Researcher: The target is a PemK/MazF family toxin from a type II toxin-antitoxin system of a Deltaproteobacteria bacterium: MPVGVPRRWHVYVVDREPRVGTKPGKQRPCLAIQPVEFGEAGLRSTVVLPTTTRLVRGEAFPLRVRVPAGVCRLAKDSDILIDQILARDNDLFRKDLGILPEGLQQEVRSALTEFLDLA

The starting design is a 72-residue minibinder: QFTRRERRRLRRLAPVALRLLRSLLPRVTDPELAAQVRAVLNDPDATPSRIFAVHQKVTAENMEAEDREAQQ

Here is the predicted structure of the unmutated complex.
Amino acid sequence: MPVGVPRRWHVYVVDREPRVGTKPGKQRPCLAIQPVEFGEAGLRSTVVLPTTTRLVRGEAFPLRVRVPAGVCRLAKDSDILIDQILARDNDLFRKDLGILPEGLQQEVRSALTEFLDLA
Amino acid sequence: QFTRRERRRLRRLAPVALRLLRSLLPRVTDPELAAQVRAVLNDPDATPSRIFAVHQKVTAENMEAEDREAQQ
Repeated sequence: MPVGVPRRWHVYVVDREPRVGTKPGKQRPCLAIQPVEFGEAGLRSTVVLPTTTRLVRGEAFPLRVRVPAGVCRLAKDSDILIDQILARDNDLFRKDLGILPEGLQQEVRSALTEFLDLA
Repeated sequence: QFTRRERRRLRRLAPVALRLLRSLLPRVTDPELAAQVRAVLNDPDATPSRIFAVHQKVTAENMEAEDREAQQ
């Protein structure tokens, strides 16, 4: 089932590129940070932040935000990679894993603001 | 050249990047990249620019390695 237009603050399973071979494993959970109205108006790509399960110890703000296992159906603790902003074609979004809790949305907001000097 | 505000931010953020590099070093598989990480971690005069450049390379390698393991 296609996910439709990706919605901000939802975590999705996103392909890295259009499938060309038969090899799995080029997918990763990504947090959509683009307001949905752009996709609803016809923009065909969505800005995301990828996640990794390759965790770090200690304070990582603003470069990472920790998401505990179980949040957004994530099987493992994960870090959202604040400095790895990228756009992906909407057709690459495979599965909606759910909305990031408000407290974590605020942490991501704060990290992006600090990293991108938006305040 | 950097403004005063920009220098302050770089000085604040560079220690974060160094902490990330220390945590990630055991997972770095390319020996040349691992040497670059150790060089930065052991150099008290490493510039923020050099630190962030190495961090970016390590982040990319970690994501690629994670993707390869998921394919297996």

Where do they meet?

Modeller: Binder helix 1 follows the target loop from R54 to L63 and reaches the target's acidic E114 and D117. Binder helix 3 lies against target R28, P50, T52 to R54, L81 and Q84. All structures here come from a model, and the effects on binding are computed from them, not measured.

Researcher: Each trial builds on the best design so far, the incumbent. Binder S23, in helix 1, touches target V56 and hydrogen-bonds to the backbone of R57. Could the replacement S23F cost the binder some grip?

Modeller: Yes, the predicted grip loosens. Phenylalanine rests against target V56 and R57 but cannot make the hydrogen bond, and its extra bulk apparently does not compensate.

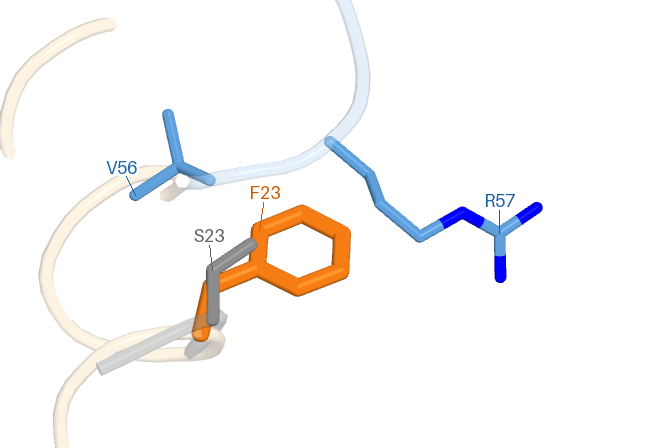
S23F beside target V56 and R57, with the old side chain gray, the new one orange and target residues blue. Here and below, any dashes link polar atoms that lie close in one sampled model; the text counts only contacts that most of the models share.

Researcher: Binder V16, in helix 1, sits against target A60 and L63. Does V16M leave the target bound more firmly than the incumbent does?

Modeller: No, less firmly, by prediction. Methionine keeps target A60 and reaches E59 and F61, but loses L63. A short, branched side chain may fit that hydrophobic spot better.

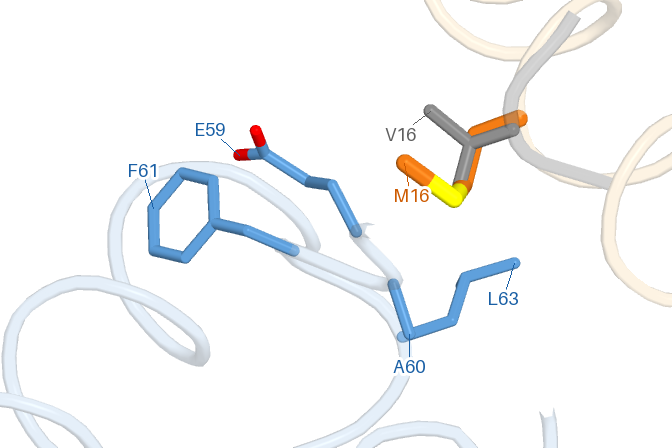
V16M with target E59, A60, F61 and L63.

Researcher: Binder E66, in helix 3, forms a salt bridge with target R28, hydrogen-bonds to T52 and T53, and touches R54. If the incumbent acquires E66Q, which way does binding move?

Modeller: Sharply downward, the model predicts. No reliable bound arrangement emerges, so there are no new contacts to read. Glutamine has nearly glutamate's shape, which points to the lost negative charge as the cause.

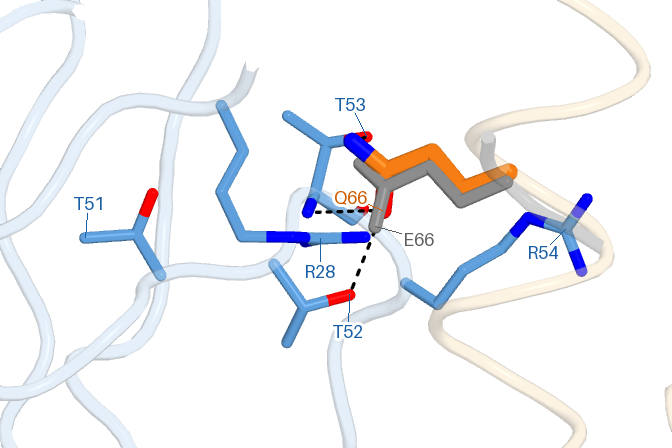
E66Q with target R28, T52, T53 and R54.

Researcher: Binder L20, in helix 1, nestles among target V56, A60 and L63. Where does L20I land relative to the incumbent?

Modeller: Above it in predicted binding, so I20 is carried forward. Isoleucine touches the same residues, so the contacts alone don't explain the gain. Branching nearer the backbone may suit this nonpolar patch.

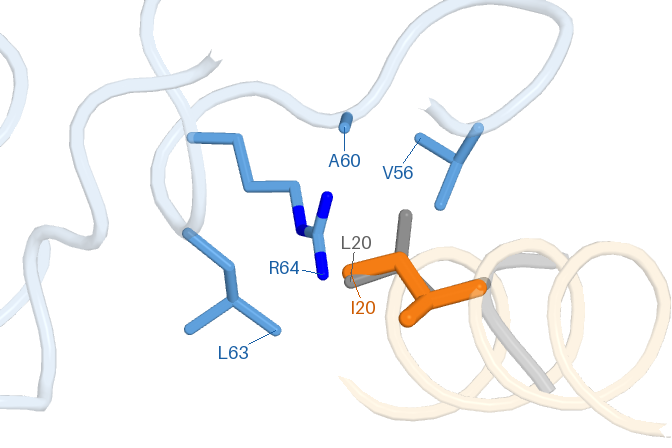
L20I with target V56, A60, L63 and R64.

Researcher: Back at binder V16, against target A60 and L63, is V16K an upgrade or a downgrade for binding?

Modeller: A predicted downgrade. Lysine forms a salt bridge with target E59, touches F61 and hydrogen-bonds to its backbone, but leaves A60 and L63. The polar gains probably fail to repay the lost hydrophobic contact.

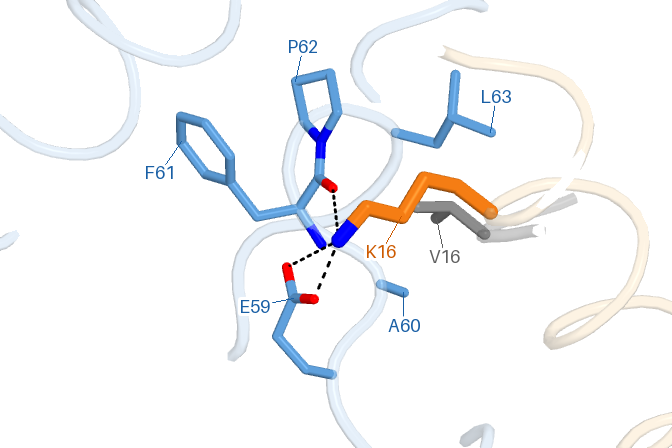
V16K with target E59, A60, F61 and L63.

Researcher: Binder A17, in helix 1, only grazes target L63, while binder E66 engages target R28, T52 and T53. Could A17F with E66S weaken the hold?

Modeller: Yes, the modelled hold weakens. Phenylalanine settles against target L63, serine still hydrogen-bonds to target T53, and binder N62 gains a hydrogen bond to target T52. The salt bridge to target R28 is gone, a plausible cause, though neither replacement is isolated here.

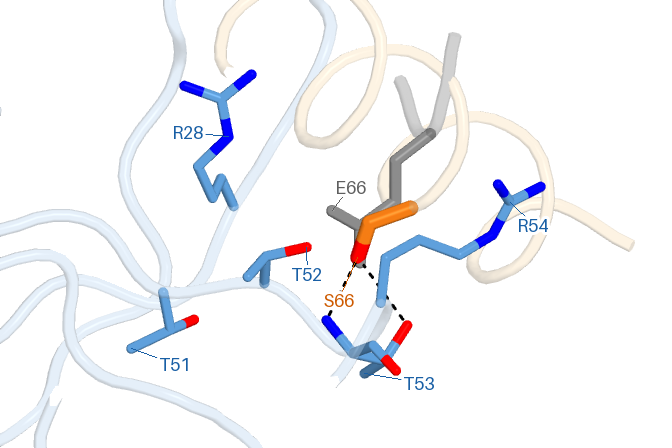
E66S with target R28, T52, T53 and R54.

Researcher: In helix 1, binder R12 pairs with target E114, and binder I20 contacts target V56, A60 and L63. Suppose the incumbent takes R12K and I20R: where does binding go?

Modeller: Far downward in the prediction, and the binder cannot be placed with confidence. Forcing a charged arginine into a nonpolar patch could be responsible, but R12K may contribute too.

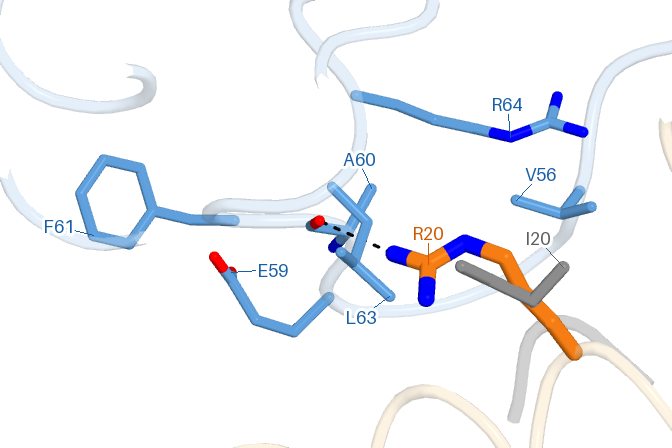
I20R with target V56, A60, L63 and R64.

Researcher: I'm curious whether V16N, replacing the binder valine next to target A60 and L63, holds the target more firmly than the incumbent.

Modeller: No, it is expected to hold less firmly. Asparagine hydrogen-bonds to the backbone of target F61 but gives up valine's nonpolar contacts. As with lysine, that seems a poor exchange.

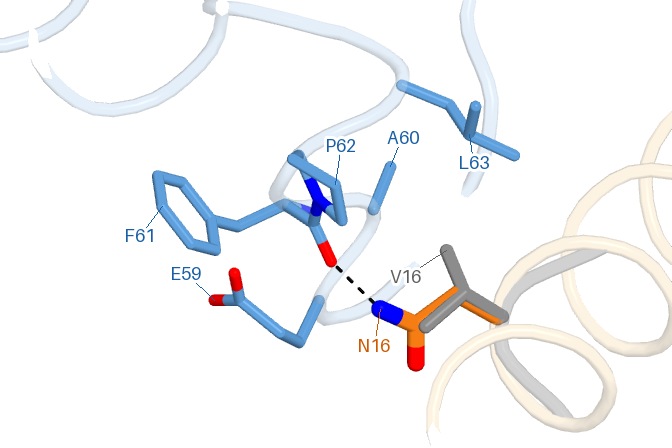
V16N with target A60, F61 and L63.

Researcher: E66H replaces the binder glutamate that links to target R28, T52 and T53. Where does it stand against the incumbent?

Modeller: Far below it in computed binding. Histidine touches those residues and hydrogen-bonds to target R28, but the salt bridge and its hydrogen bonds to the threonines disappear. Binder N62 gains a hydrogen bond to target T52, while binder R9 loses one to the backbone of target F115. A mostly neutral ring seems unable to stand in for a carboxylate.

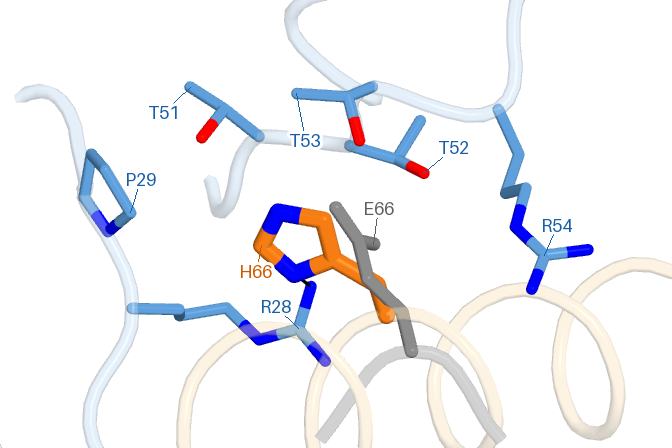
E66H with target R28, T52, T53 and R54.

Researcher: Binder L13, in helix 1, touches target P62. The binder's own A60, in helix 3, has no lasting target contact. Is L13I with A60Q an upgrade or a downgrade?

Modeller: A predicted upgrade, and both join the incumbent. Isoleucine contacts target P62, L63 and F115, and glutamine hydrogen-bonds to target Q84. Binder V16 also reaches target F61, and binder M63 reaches target Q84. Broader hydrophobic contact, the new hydrogen bond or both could account for the gain.

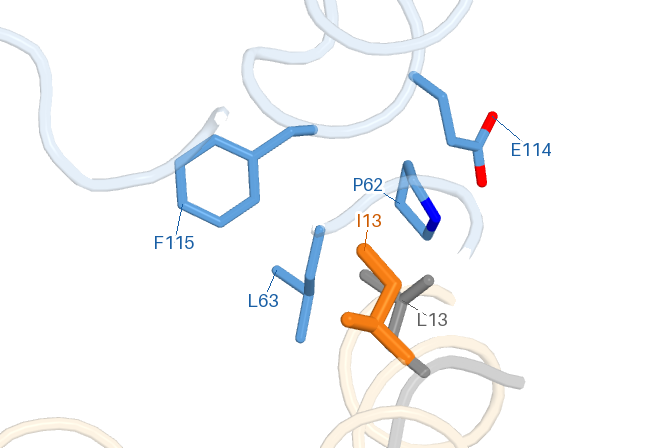
L13I with target P62, L63 and F115.

Researcher: Binder E66 still pairs with target R28 and hydrogen-bonds to T52 and T53. Could E66M cost some grip?

Modeller: Yes, the predicted grip loosens greatly. Methionine lies along target T52, T53 and R54 without any of those polar bonds, and binder M63 loses touch with target Q84. Filling the space is apparently not enough.

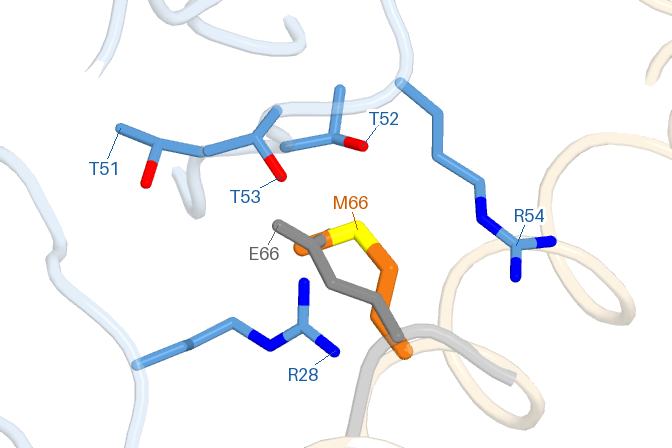
E66M with target R28, T52, T53 and R54.

Researcher: Binder R9, in helix 1, forms salt bridges with target E114 and D117, and binder V16 now touches target A60, F61 and L63. Does R9K with V16Y bind the target more firmly?

Modeller: No, far less firmly, according to the model. Lysine keeps the bridge to target D117 and a hydrogen bond to the E114 backbone, and touches F115, but loses the E114 bridge. Tyrosine meets target E59 and A60, leaving F61 and L63. Its ring may be too large for valine's niche, though the blame cannot be divided between the replacements.

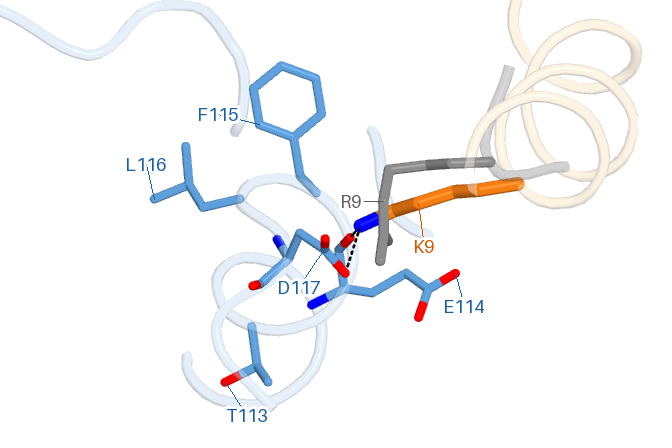
R9K with target E114, F115 and D117.

Researcher: Binder R19, in helix 1, touches target G58 and hydrogen-bonds to the E59 backbone. Binder M63, in helix 3, lies among target R28, P50, L81 and Q84. With R19P and M63L, which direction would binding move?

Modeller: Downward, as modelled. Proline makes no persistent contact. Leucine keeps target R28 and L81 but loses P50 and Q84, while binder L24 picks up target R54. Proline may disturb the helix, and leucine may lack methionine's reach; either could matter.

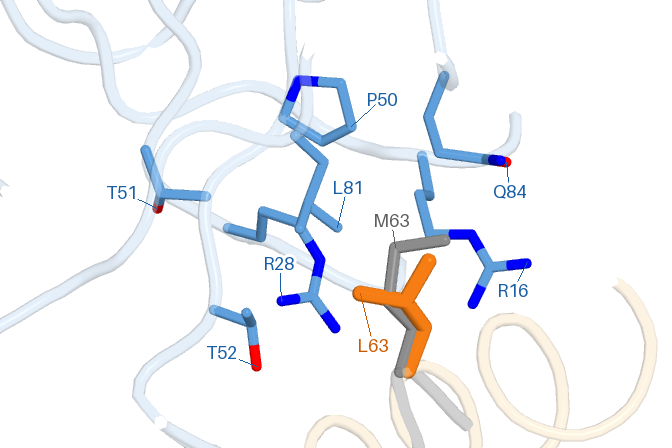
M63L with target R28, P50, L81 and Q84.

Researcher: Binder R27, in helix 1, leans against target R54. Where does R27M land?

Modeller: On par with the incumbent in predicted binding, so R27 stays. Methionine also leans against target R54, suggesting that this contact depends more on a long side chain than on its charge.

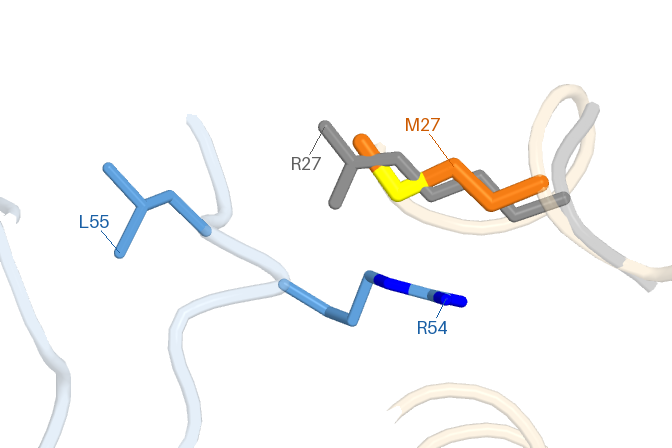
R27M with target R54 and L55.

Researcher: Binder R5, early in helix 1, makes a salt bridge with target D117. Is R5H an upgrade or a downgrade?

Modeller: An upgrade in computed binding, and H5 is kept. Histidine hydrogen-bonds to target D117, binder R9 regains its hydrogen bond to the backbone of target F115, and binder L24 touches target R54. Perhaps the smaller residue lets helix 1 settle more favorably, outweighing the lost salt bridge.

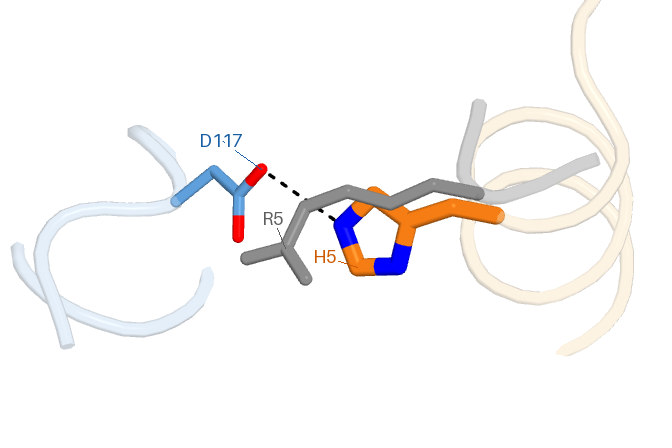
R5H with target D117.

Researcher: Binder R9 now pairs with target D117 and hydrogen-bonds to the backbones of E114 and F115. Could R9H loosen the grip?

Modeller: No, the predicted grip stays about as before, and R9 remains. Histidine keeps the bond to target E114 and still touches D117, but loses the salt bridge and the F115 bond. Binder R19 gains contact with target E59. These contacts don't readily explain why the losses cost so little.

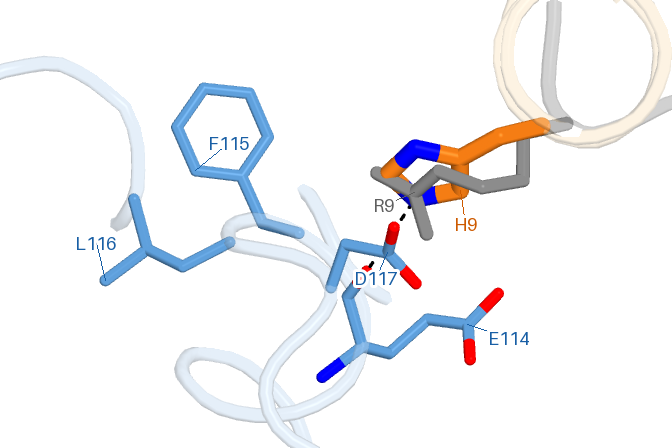
R9H with target E114, F115 and D117.

Researcher: Binder I20 sits against target V56, A60, L63 and R64, and binder E66 bonds to target R28, T52 and T53. Does I20K with E66I leave the target more firmly bound than the incumbent does?

Modeller: No, predicted binding is far weaker, and the model finds no trustworthy placement. The pair puts a charge in a nonpolar patch and removes one from a polar site. Both are plausible causes, and the trial cannot separate them.

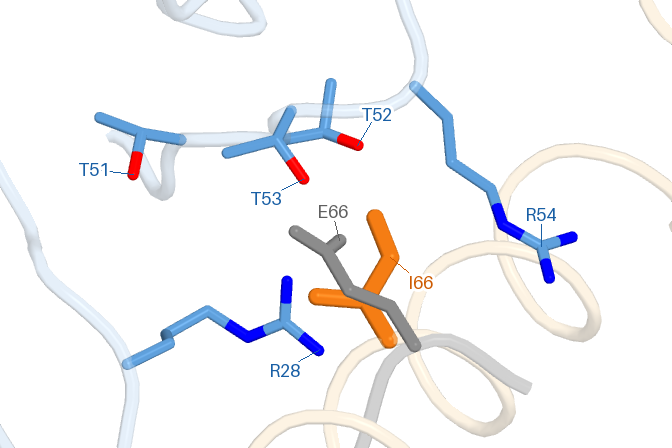
E66I with target R28, T52, T53 and R54.

Researcher: Which design is best overall?

Modeller: The one carrying R5H, L13I, L20I and A60Q. Its predicted binding is far better than the starting design's, and its interface is modelled with confidence. Its sequence is: QFTRHERRRLRRIAPVALRILRSLLPRVTDPELAAQVRAVLNDPDATPSRIFAVHQKVTQENMEAEDREAQQ

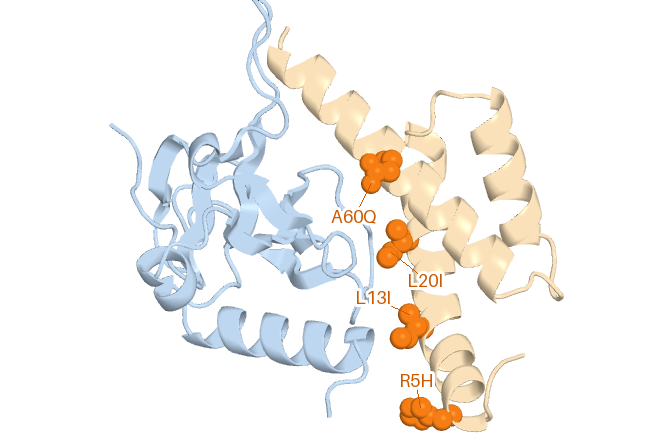
The whole final complex, with the target pale blue, the binder pale orange and the side chains that differ from the start as orange spheres.

Researcher: What does this target want from a binder?

Modeller: On helix 3, the predictions most clearly favor glutamate at binder position 66, pairing with target R28 and hydrogen-bonding to T52 and T53. Glutamine, histidine and methionine each fare far worse. Nearby, the favored design keeps methionine at 63 against target P50 and L81, and has glutamine at 60 facing target Q84, although both positions change only in paired trials.

On helix 1, they favor compact, branched hydrophobic side chains against the target loop from V56 to L63: valine at 16, isoleucine at 20 and, on paired evidence, isoleucine at 13. Every alternative tried at 16 loses target L63, so avoid larger or polar residues there, even when they offer new bonds. Serine at 23, with its hydrogen bond to the target backbone, is preferred to phenylalanine.

The ends of that helix allow more freedom. Histidine is favored over arginine at 5, facing target D117, while histidine at 9 or methionine at 27 makes little predicted difference. Positive charge at 20 and proline at 19 look worth avoiding, though each appears only alongside another replacement.